# Designing a minibinder for a Bordetella type III secretion system chaperone

The target is a type III secretion system chaperone from Bordetella.

Target sequence: MKFEEFLVALKLDQRLDLADAVKAGACSIEFDNRITINIEYDKVQAVAQVYCIAGRAPTVQRDAFFAMLLQAHMFGTATDGCMFGFAPQNEEIILFKTISLGELDTATAIKQLESVVNQSIRWTAYLPELLDDWEKKIAHAALSMAPTMMNVRN

Starting binder sequence: MAAPRLSEEELIELMEAVLQRRKERYGLTAEELAEESGDLLRALFGPRRVEVYEDEDGNIRVRVLD

Here is the predicted structure of the unmutated complex.
């Protein structure tokens, strides 16, 4: 299906300027007053990149945190086939899925979009809590390794 | 020195702390927490099964089963 047909099938022609979205090959949509879903169309590959900003990368032990996210999305196990990405410009964690509009029927493409929305709601709620505790846990571990006068007893 | 990586025990404790805070902030039950985070817990500790439950003191616990 074409990008315009995809947007109409999602009933987004009532929520945004469809002509502008089609001309730009992109749009941003707020779902359930909770998340913003971004859609970027690649005309050459006939795919829609559908994504949300799920959070920002941690400031400590980033490599271990990224390994955890890679493990979580491996084979789609915890993400219903969505994937994590890293956007270095703002150090943002992206949750995304590539929808092959050129190869899918309308019902399947809509179902894949719904999956991204549902996973985006879950992960934008969950990830900030995990990141807060990640940084606290690492900071606490570092303090436990520091020499202290009170630790001496004795 | 480099900050230490979390051990499996420390990852379990991290997840318990996160789920406890979500219970307190959002009024979630252990069942709702398990559903919300269960896929992540399985991905982190699988192929082993992971249980989320509330102990006798009302604290959220995470148990990795053999």
């Amino acid at each position: 299906m074409k990008f315009e047909e995809f947007l109409v099938a999602l009933k987004l022609d009532q929520r945004l300027d469809l002509a502008d979205a089609v001309k730009a090959g992109a749009c941003s949509i707020e779902f359930d007053n909770r998340i913003t879903i971004n859609i970027e169309y690649d005309k050459v590959q006939a795919v829609a990149q559908v994504y949300c900003i799920a959070g920002r990368a941690p400031t400590v032990q980033r490599d271990a945190f990224f390994a955890m996210l890679l493990q979580a999305h491996m084979f789609g196990t915890a993400t219903d086939g969505c994937m994590f990405g890293f956007a270095p410009q703002n150090e943002e964690i992206i949750l995304f899925k590539t929808i092959s509009l050129g190869e899918l029927d309308t019902a399947t493409a809509i179902k894949q979009l719904e999956s991204v929305v549902n996973q985006s709601i879950r992960w934008t709620a969950y990830l900030p809590e995990l990141l807060d505790d990640w940084e606290k846990k690492i900071a606490h571990a570092a303090l436990s390794m520091a020499p202290t006068m009170m630790n001496v007893r004795n | 020195m480099a900050a230490p990586r979390l051990s499996e025990e420390e990852l379990i404790e991290l997840m318990e702390a996160v789920l406890q805070r979500r219970k307190e902030r959002y009024g979630l039950t252990a069942e709702e927490l398990a559903e919300e985070s269960g896929d992540l817990l399985r991905a982190l500790f699988g192929p082993r099964r992971v249980e989320v439950y509330e102990d006798e003191d009302g604290n959220i616990r995470v148990r990795v089963l053999d």

Every structure and outcome here is a computer prediction, and none has been measured.

## The binder's first helix and its surroundings

Would E13D leave the binder binding any differently from the reference, the best design so far and at present the starting one? Yes, more weakly, by prediction. Binder E13, in the first helix, forms a salt bridge with target K137. Aspartate keeps the charge but is one carbon shorter, so it may fall short of the lysine. The variant cannot be placed reliably on the target, which leaves that explanation an inference.

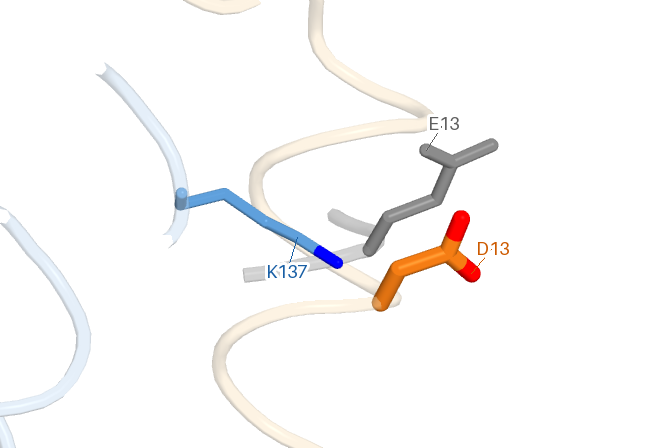
The E13D swap beside target K137, with the old side chain gray, the new one orange and the target's residues blue. Throughout, dashed lines are the polar contacts of just the one model drawn; a bond that most other predictions lack is treated as absent in the text.

What consequence do L14N, V18R and R22W have for binding? Predicted binding becomes weaker, with no dependable bound structure. All three sit along the first helix. Binder L14 rests against target L130, D133 and W134, V18 meets the stretch from Y126 to D133, and R22 hydrogen-bonds to the backbone of target A125. Polar groups at 14 and 18 may suit this partly greasy surface poorly, and tryptophan changes the shape at 22, but the effects cannot be separated.

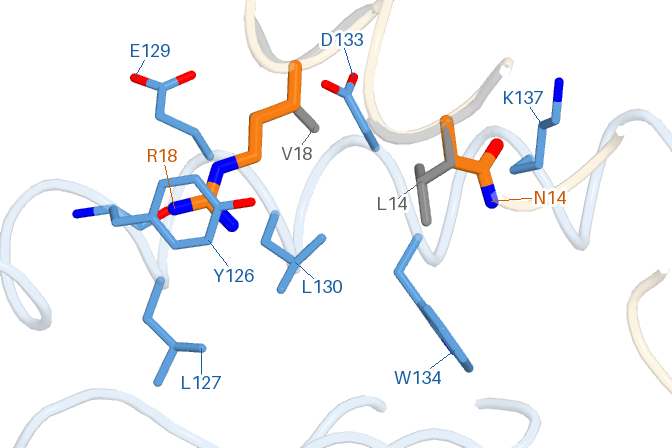
V18R and L14N laid onto the reference's pose, near target Y126, E129, L130, D133 and W134.

Would a variant with L6V, R22L and E36N be a stronger or a weaker candidate? Weaker, the prediction suggests, and its position on the target is uncertain. Binder L6, in the N-terminal loop, nestles against target W134, K137 and I138, and valine has less reach. Leucine at 22 cannot supply a side-chain hydrogen bond to target A125. Binder E36, in the second helix, only grazes target R122.

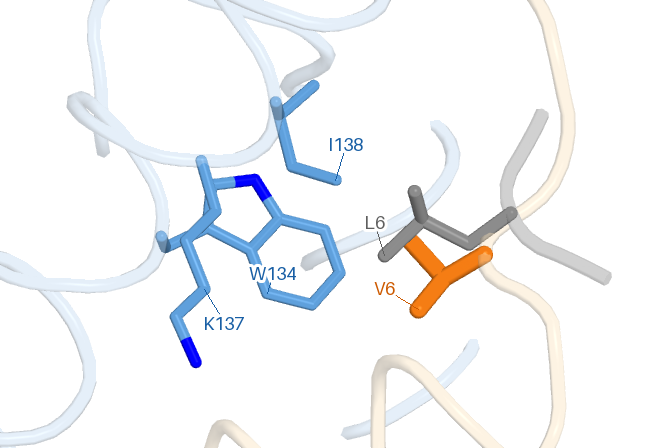
L6V beside target W134, K137 and I138.

If L11F, Y26W and F45W were adopted, would they be worth keeping? No, predicted binding declines sharply. Binder L11, Y26 and F45 only brush target W134, E129 and Q71, respectively, so their contacts do not explain the loss of a credible complex. Each swap adds bulk, which might crowd the interface or disturb the binder's own fold.

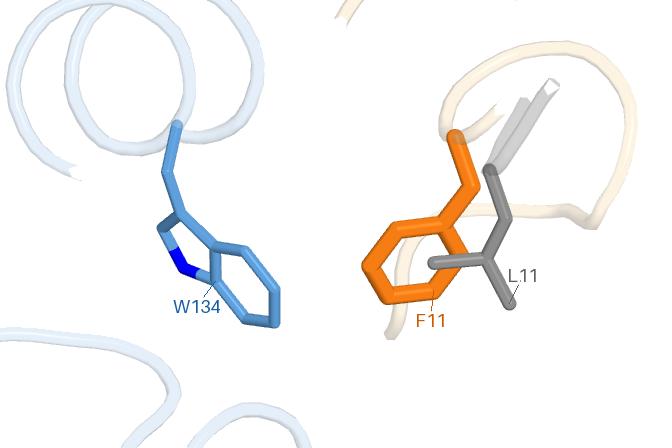
L11F beside target W134.

Could R5I, L14K and E36M give the binder a tighter hold? No, the modelled hold is far looser, and no clear binding arrangement emerges. Isoleucine cannot make the salt bridge from binder R5 to target D63, and methionine removes a charge near target R122. Lysine at 14 brings a charge to the hydrophobic patch at target L130 and W134, which could be costly even with target D133 nearby.

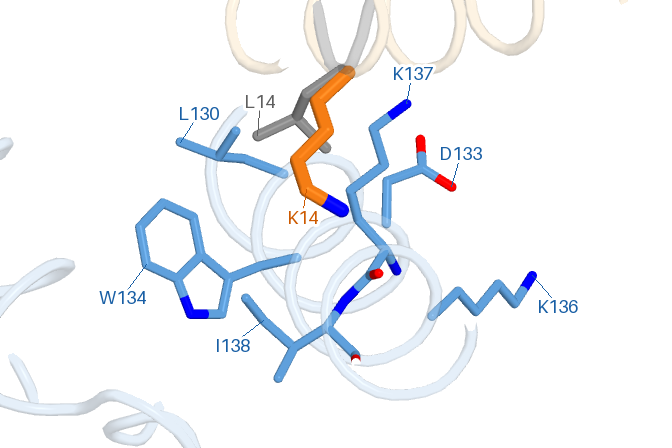
L14K laid onto the reference's pose, near target L130, D133, W134 and K137.

## The two helices and the N-terminal loop

What is the impact of E13R, L44S and G46D on binding strength? Predicted strength decreases, with no trustworthy placement. Arginine at 13 sets a positive charge where a negative one pairs with target K137. Serine at 44, in the second helix, offers little of the greasy surface that leucine lays against target M68. Binder G46 has no lasting target contact, though replacing glycine could restrict its loop.

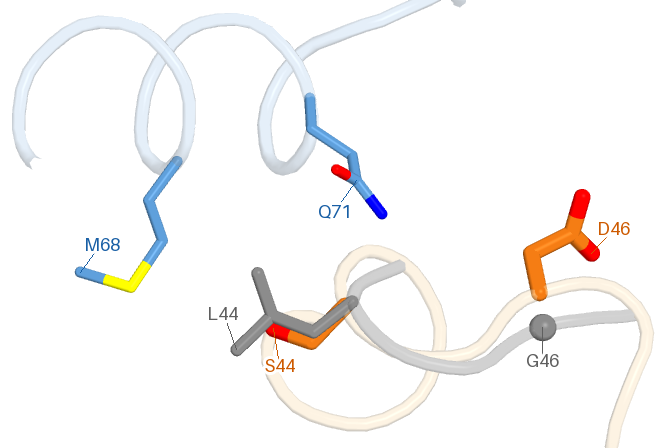
L44S and G46D laid onto the reference's pose, near target M68 and Q71.

Would L14I, R22H and L65H make the binder bind any differently? Yes, far more strongly in the prediction, and this variant becomes the reference. Like leucine, I14 lies against target L130 and D133, but its contact shifts from W134 toward K137. Binder H22 keeps the hydrogen bond to the backbone of target A125, stays against Y126 and adds a hydrogen bond to E129. Position 65 remains out of steady contact, while binder V18 loses touch with target L130. A hydrophobic residue at 14 and a compact hydrogen-bonding ring at 22 plausibly suit this surface, though no swap can be credited individually.

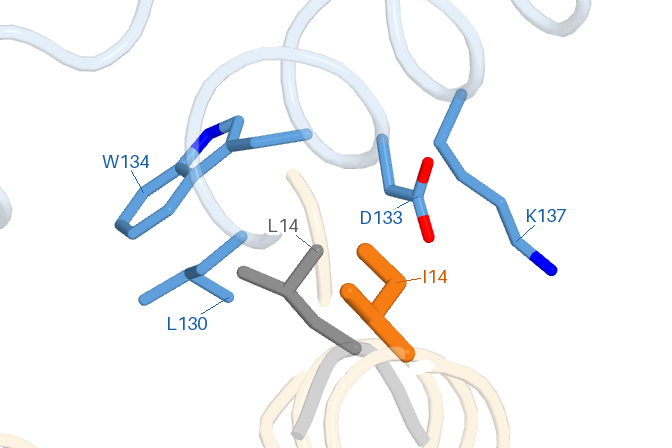
L14I among target L130, D133, W134 and K137.

What do E13D, R21F and A43V do to binding? It is predicted to become much weaker, and the complex is poorly defined. E13D, already unfavorable alone in the starting design, again shortens the partner of target K137. Phenylalanine cannot reproduce the salt bridges from binder R21 to target E129 and D133. Valine adds a branch where binder A43 sits against target M68.

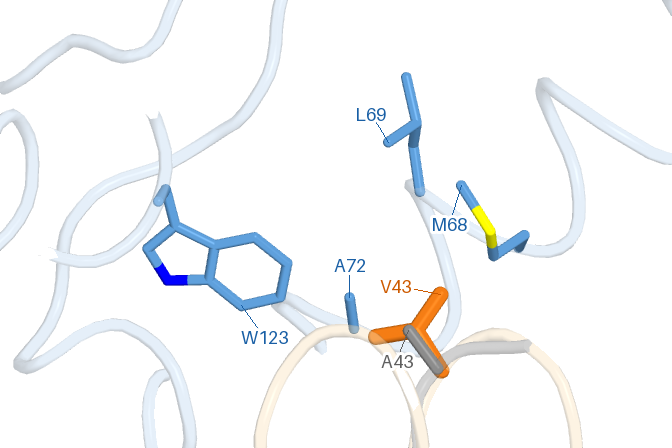
A43V laid onto the reference's pose, near target M68, L69, A72 and W123.

Would A3R, L6F and E10R make a stronger or a weaker candidate? A much weaker one, it seems from the modelling, which finds no convincing fit. Binder A3 only skims target V60, but L6 fits against target W134, K137 and I138, where a rigid ring may be awkward. Binder E10 lies along target K137, so arginine there could be repelled.

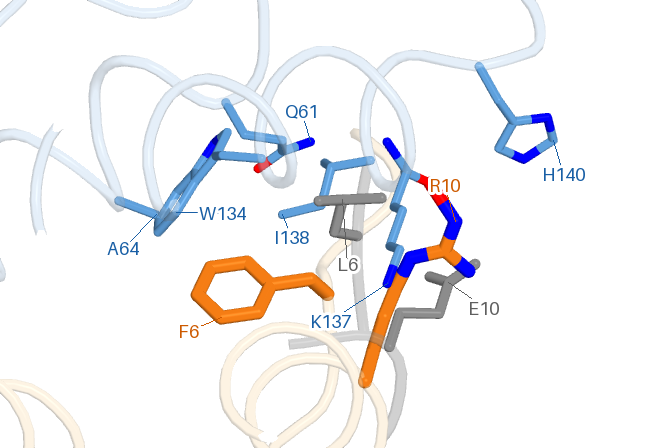
L6F and E10R near target Q61, W134, K137 and I138.

Would P4R, V18F and H22M be worth adopting? No, computed binding falls steeply, leaving no reliable bound structure. Binder P4 rests on target A141, A142 and M145, a nonpolar patch with little to offer a charge. Phenylalanine is much larger than binder V18, which touches target E129. Methionine at 22 gives up histidine's ability to hydrogen-bond with target A125 and E129.

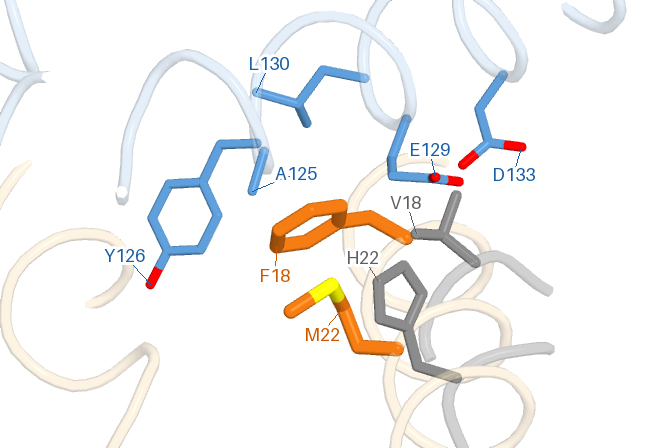
V18F and H22M near target A125, Y126, E129, L130 and D133.

## Around target W123 and K137

Could R21K, E35Q and L40T tighten the hold? No, it is expected to be far looser, and the binder's placement is unresolved. Binder L40, in the second helix, sits among target W123, Y126, L127 and L130, and small, polar threonine would probably underfill that hydrophobic pocket. Lysine at 21 keeps the charge but lacks the broad tip with which arginine spans target E129 and D133. Binder E35 meets target R122 through a backbone hydrogen bond, which glutamine need not disrupt.

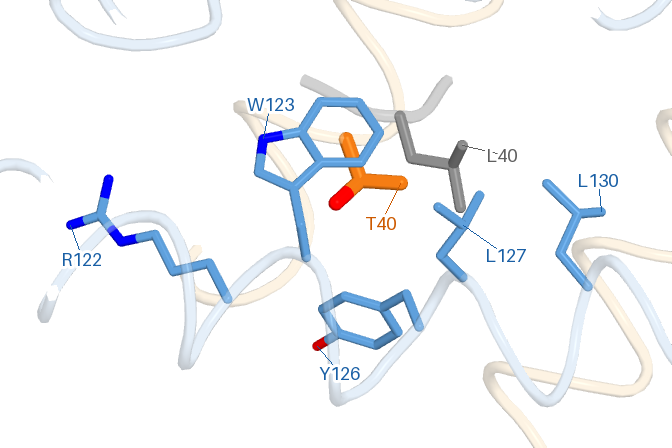
L40T among target R122, W123, Y126, L127 and L130.

How do P4T, M15Q and L40I affect binding strength? It drops greatly in the prediction, again without a believable complex. Threonine loses the ring that binder P4 presents around target A141 and M145, and glutamine puts an amide where binder M15 touches target L130. Isoleucine at 40 is as greasy as leucine but branches nearer the backbone, so it may fill the pocket by target W123 less well.

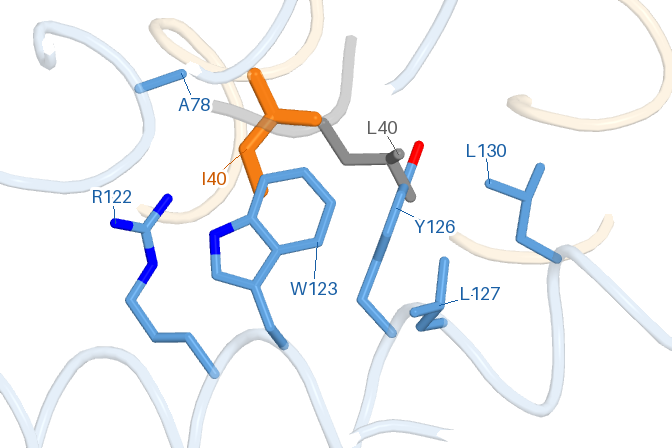
L40I among target W123, Y126, L127 and L130.

Would E10D change how the binder binds? Yes, it is predicted to bind more strongly, and the swap joins the reference. Old and new side chains both lie against target K137 from the first helix, so the contacts do not explain the gain. The shorter acid may simply settle better there. Position matters, since the same shortening at 13 lowers predicted binding.

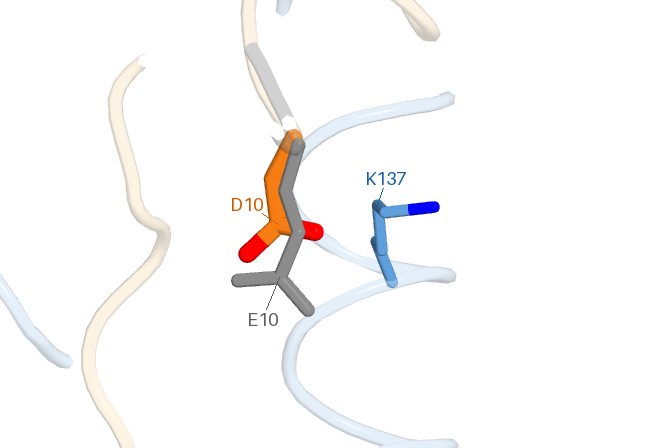
E10D beside target K137.

What follows for binding from R5Y, L40F and L44I? Predicted binding becomes stronger, and all three swaps are carried into the reference. Binder Y5 trades arginine's salt bridge with target D63 for a hydrogen bond, keeps touching Q61 and extends to A64. Binder F40 meets target W123, Y126, L127 and L130 just as leucine does, but its ring may fill the pocket more fully. Binder I44 stays on target M68, exchanges L130 for W123 and forms a backbone hydrogen bond with Q71.

Elsewhere, binder P4 gains a backbone hydrogen bond to target Q61 and binder L11 reaches target L130, while binder E35 loses its bond to target R122. The gain belongs to the swaps as a set.

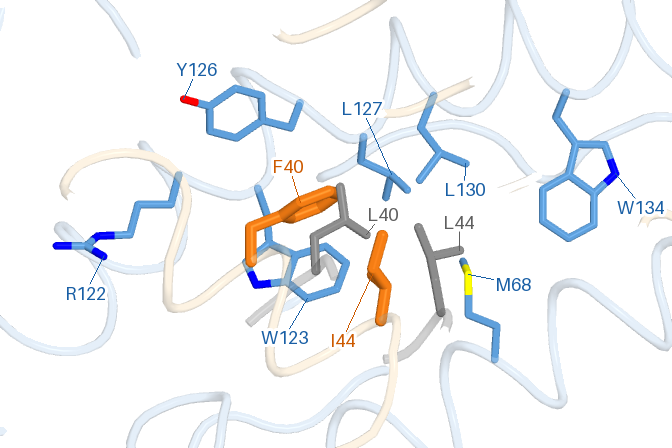
L40F and L44I near target M68, W123, Y126, L127 and L130.

Would the E13P variant be a stronger or a weaker candidate? Far weaker, according to the prediction. The salt bridge to target K137 dwindles to a glancing touch, and binder Y5 loses its hydrogen bond to target D63. New contacts from binder D39 and A43 to target Q119 and A78 evidently do not compensate. Proline both removes the charge and tends to distort a helix, and either could matter.

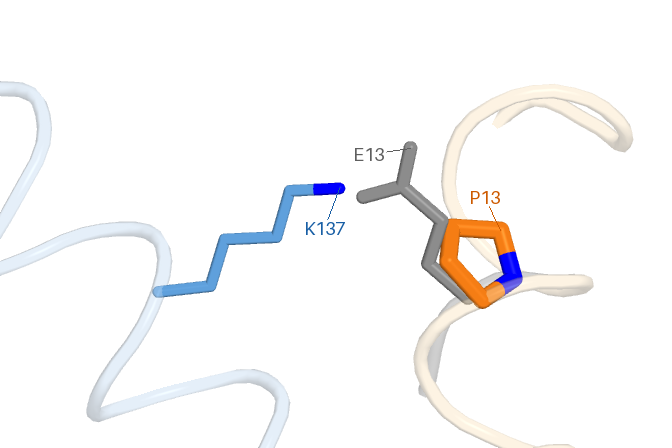
E13P beside target K137.

## The binder's second helix and N-terminus

If M1F, F40I and A43W were adopted, should they stay? No, modelled binding declines steeply. Binder position 1 goes from grazing target M145 to having no stable contact, and I40 keeps target W123 and L127 but loses Y126 and L130. Binder W43 reaches well beyond alanine's contacts with target A72 and W123, meeting F65, M68, L69, L127 and L130 and hydrogen-bonding to the backbone of M68. Meanwhile, binder P4 leaves target A141 and M145. Richer contact at one position can thus accompany a poorer interface overall, perhaps because the binder shifts to make room.

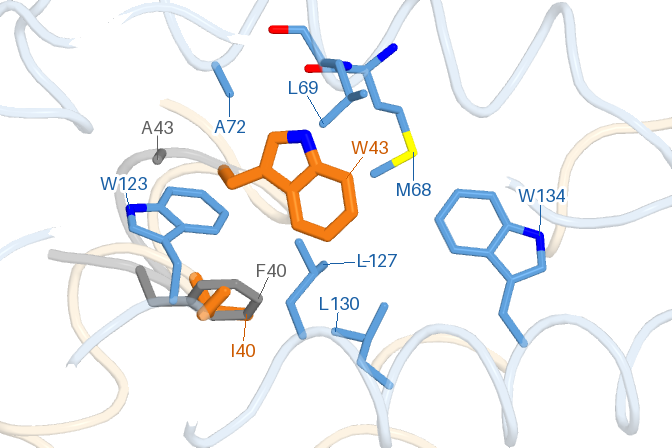
A43W and F40I near target M68, L69, A72, W123, L127 and L130.

Could R42K, I44L and F45V provide a tighter hold? No, the computed hold is much looser. Binder K42 settles against target A78, which arginine only brushes, and position 45 remains marginal to target Q71. Leucine at 44 keeps target M68 and the backbone bond to Q71 but loses W123. Farther away, binder L6, L11 and I14 lose contacts with target Q61, L130 and W134, respectively. These scattered losses may outweigh additions such as a salt bridge from binder D10 to target K137.

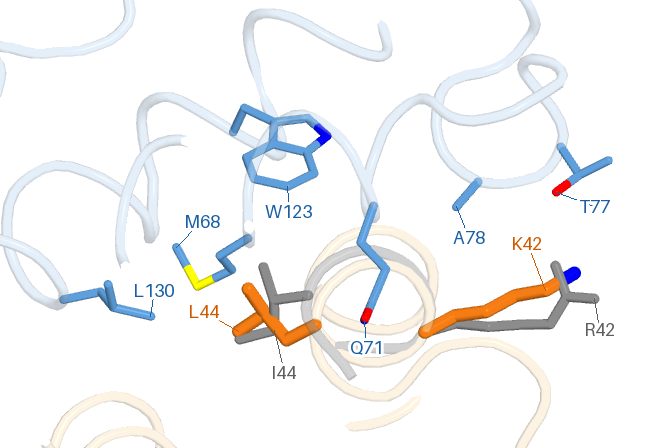
I44L and R42K near target M68, Q71, A78 and W123.

What impact do Y5R, F40W and I44S have on binding strength? The prediction is a large decrease, with no dependable fit. Arginine at 5 gives up the ring lying across target Q61, D63 and A64. Tryptophan may be too large for the pocket that binder F40 occupies, and serine at 44 offers little to target M68 and W123. Both arginine at 5 and serine at 44 have appeared before, but neither has been tested as a lone swap.

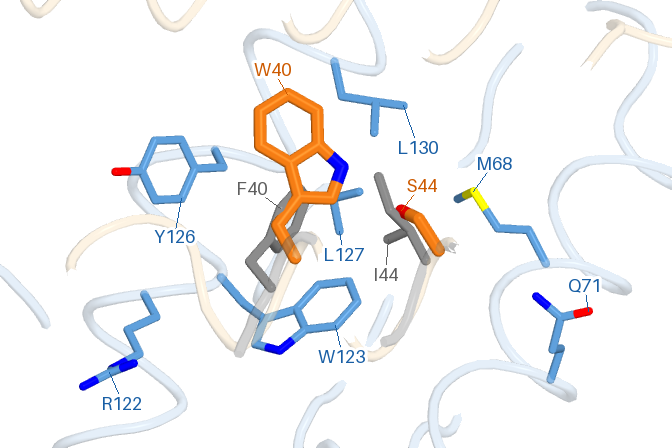
F40W and I44S laid onto the reference's pose, near target M68, W123, Y126, L127 and L130.

Would Y5L, L6I and D39N leave the binder binding any differently? Yes, much more weakly, by prediction. Binder L5 retains target Q61 but loses A64 and the hydrogen bond to D63. Binder I6 keeps leucine's contacts, while N39 still touches target R122 without aspartate's salt bridge. Binder L11 and I14 also slip off target W134. The lost polar links are plausible causes, though neither is isolated.

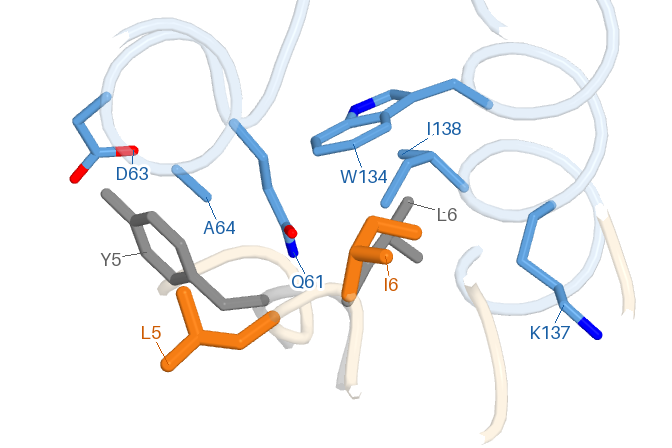
L6I and Y5L near target Q61, D63, A64, W134, K137 and I138.

## The interface as a whole

The best design carries R5Y, E10D, L14I, R22H, L40F, L44I and L65H. Its interface is modelled with confidence, and its predicted binding is far stronger than that of the starting design.

Final binder sequence: MAAPYLSEEDLIEIMEAVLQRHKERYGLTAEELAEESGDFLRAIFGPRRVEVYEDEDGNIRVRVHD

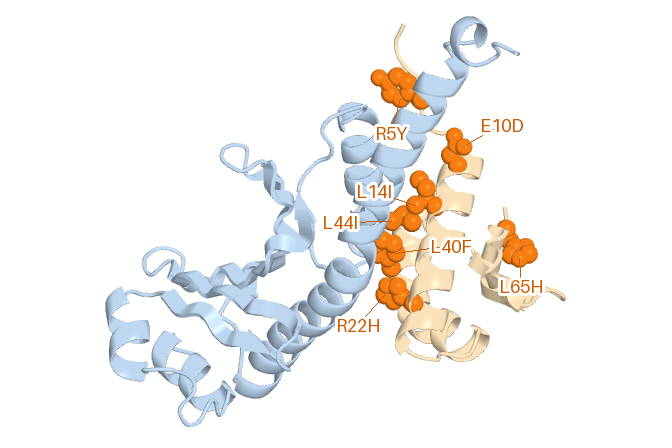
The whole final complex, with the target pale blue, the binder pale orange and the side chains that differ from the start shown as orange spheres.

What does this target want from a binder? The predictions favor well-fitted hydrophobic side chains, although most of the evidence comes from grouped swaps. In the second helix, they favor binder F40 in the pocket of target W123, Y126, L127 and L130, with a small A43 beside it and I44 against target M68 and W123. Binder L6, L11, I14 and M15 cover the surface running from target L130 through W134 to I138, and binder P4 rests by target A141 and M145.

Around these, the predictions favor polar partners of suitable charge and reach. Binder D10 and E13 flank target K137, binder R21 bridges target E129 and D133, and binder D39 pairs with target R122. Hydrogen-bonding rings serve at binder Y5, facing target D63, and at binder H22, facing target A125 and E129.

The clearest things to avoid are aspartate or proline at binder position 13, each unfavorable on its own. More tentatively, the predictions disfavor polar residues at 14, 40 and 44, isoleucine or tryptophan at 40, extra bulk at 43, and positive charges facing target K137.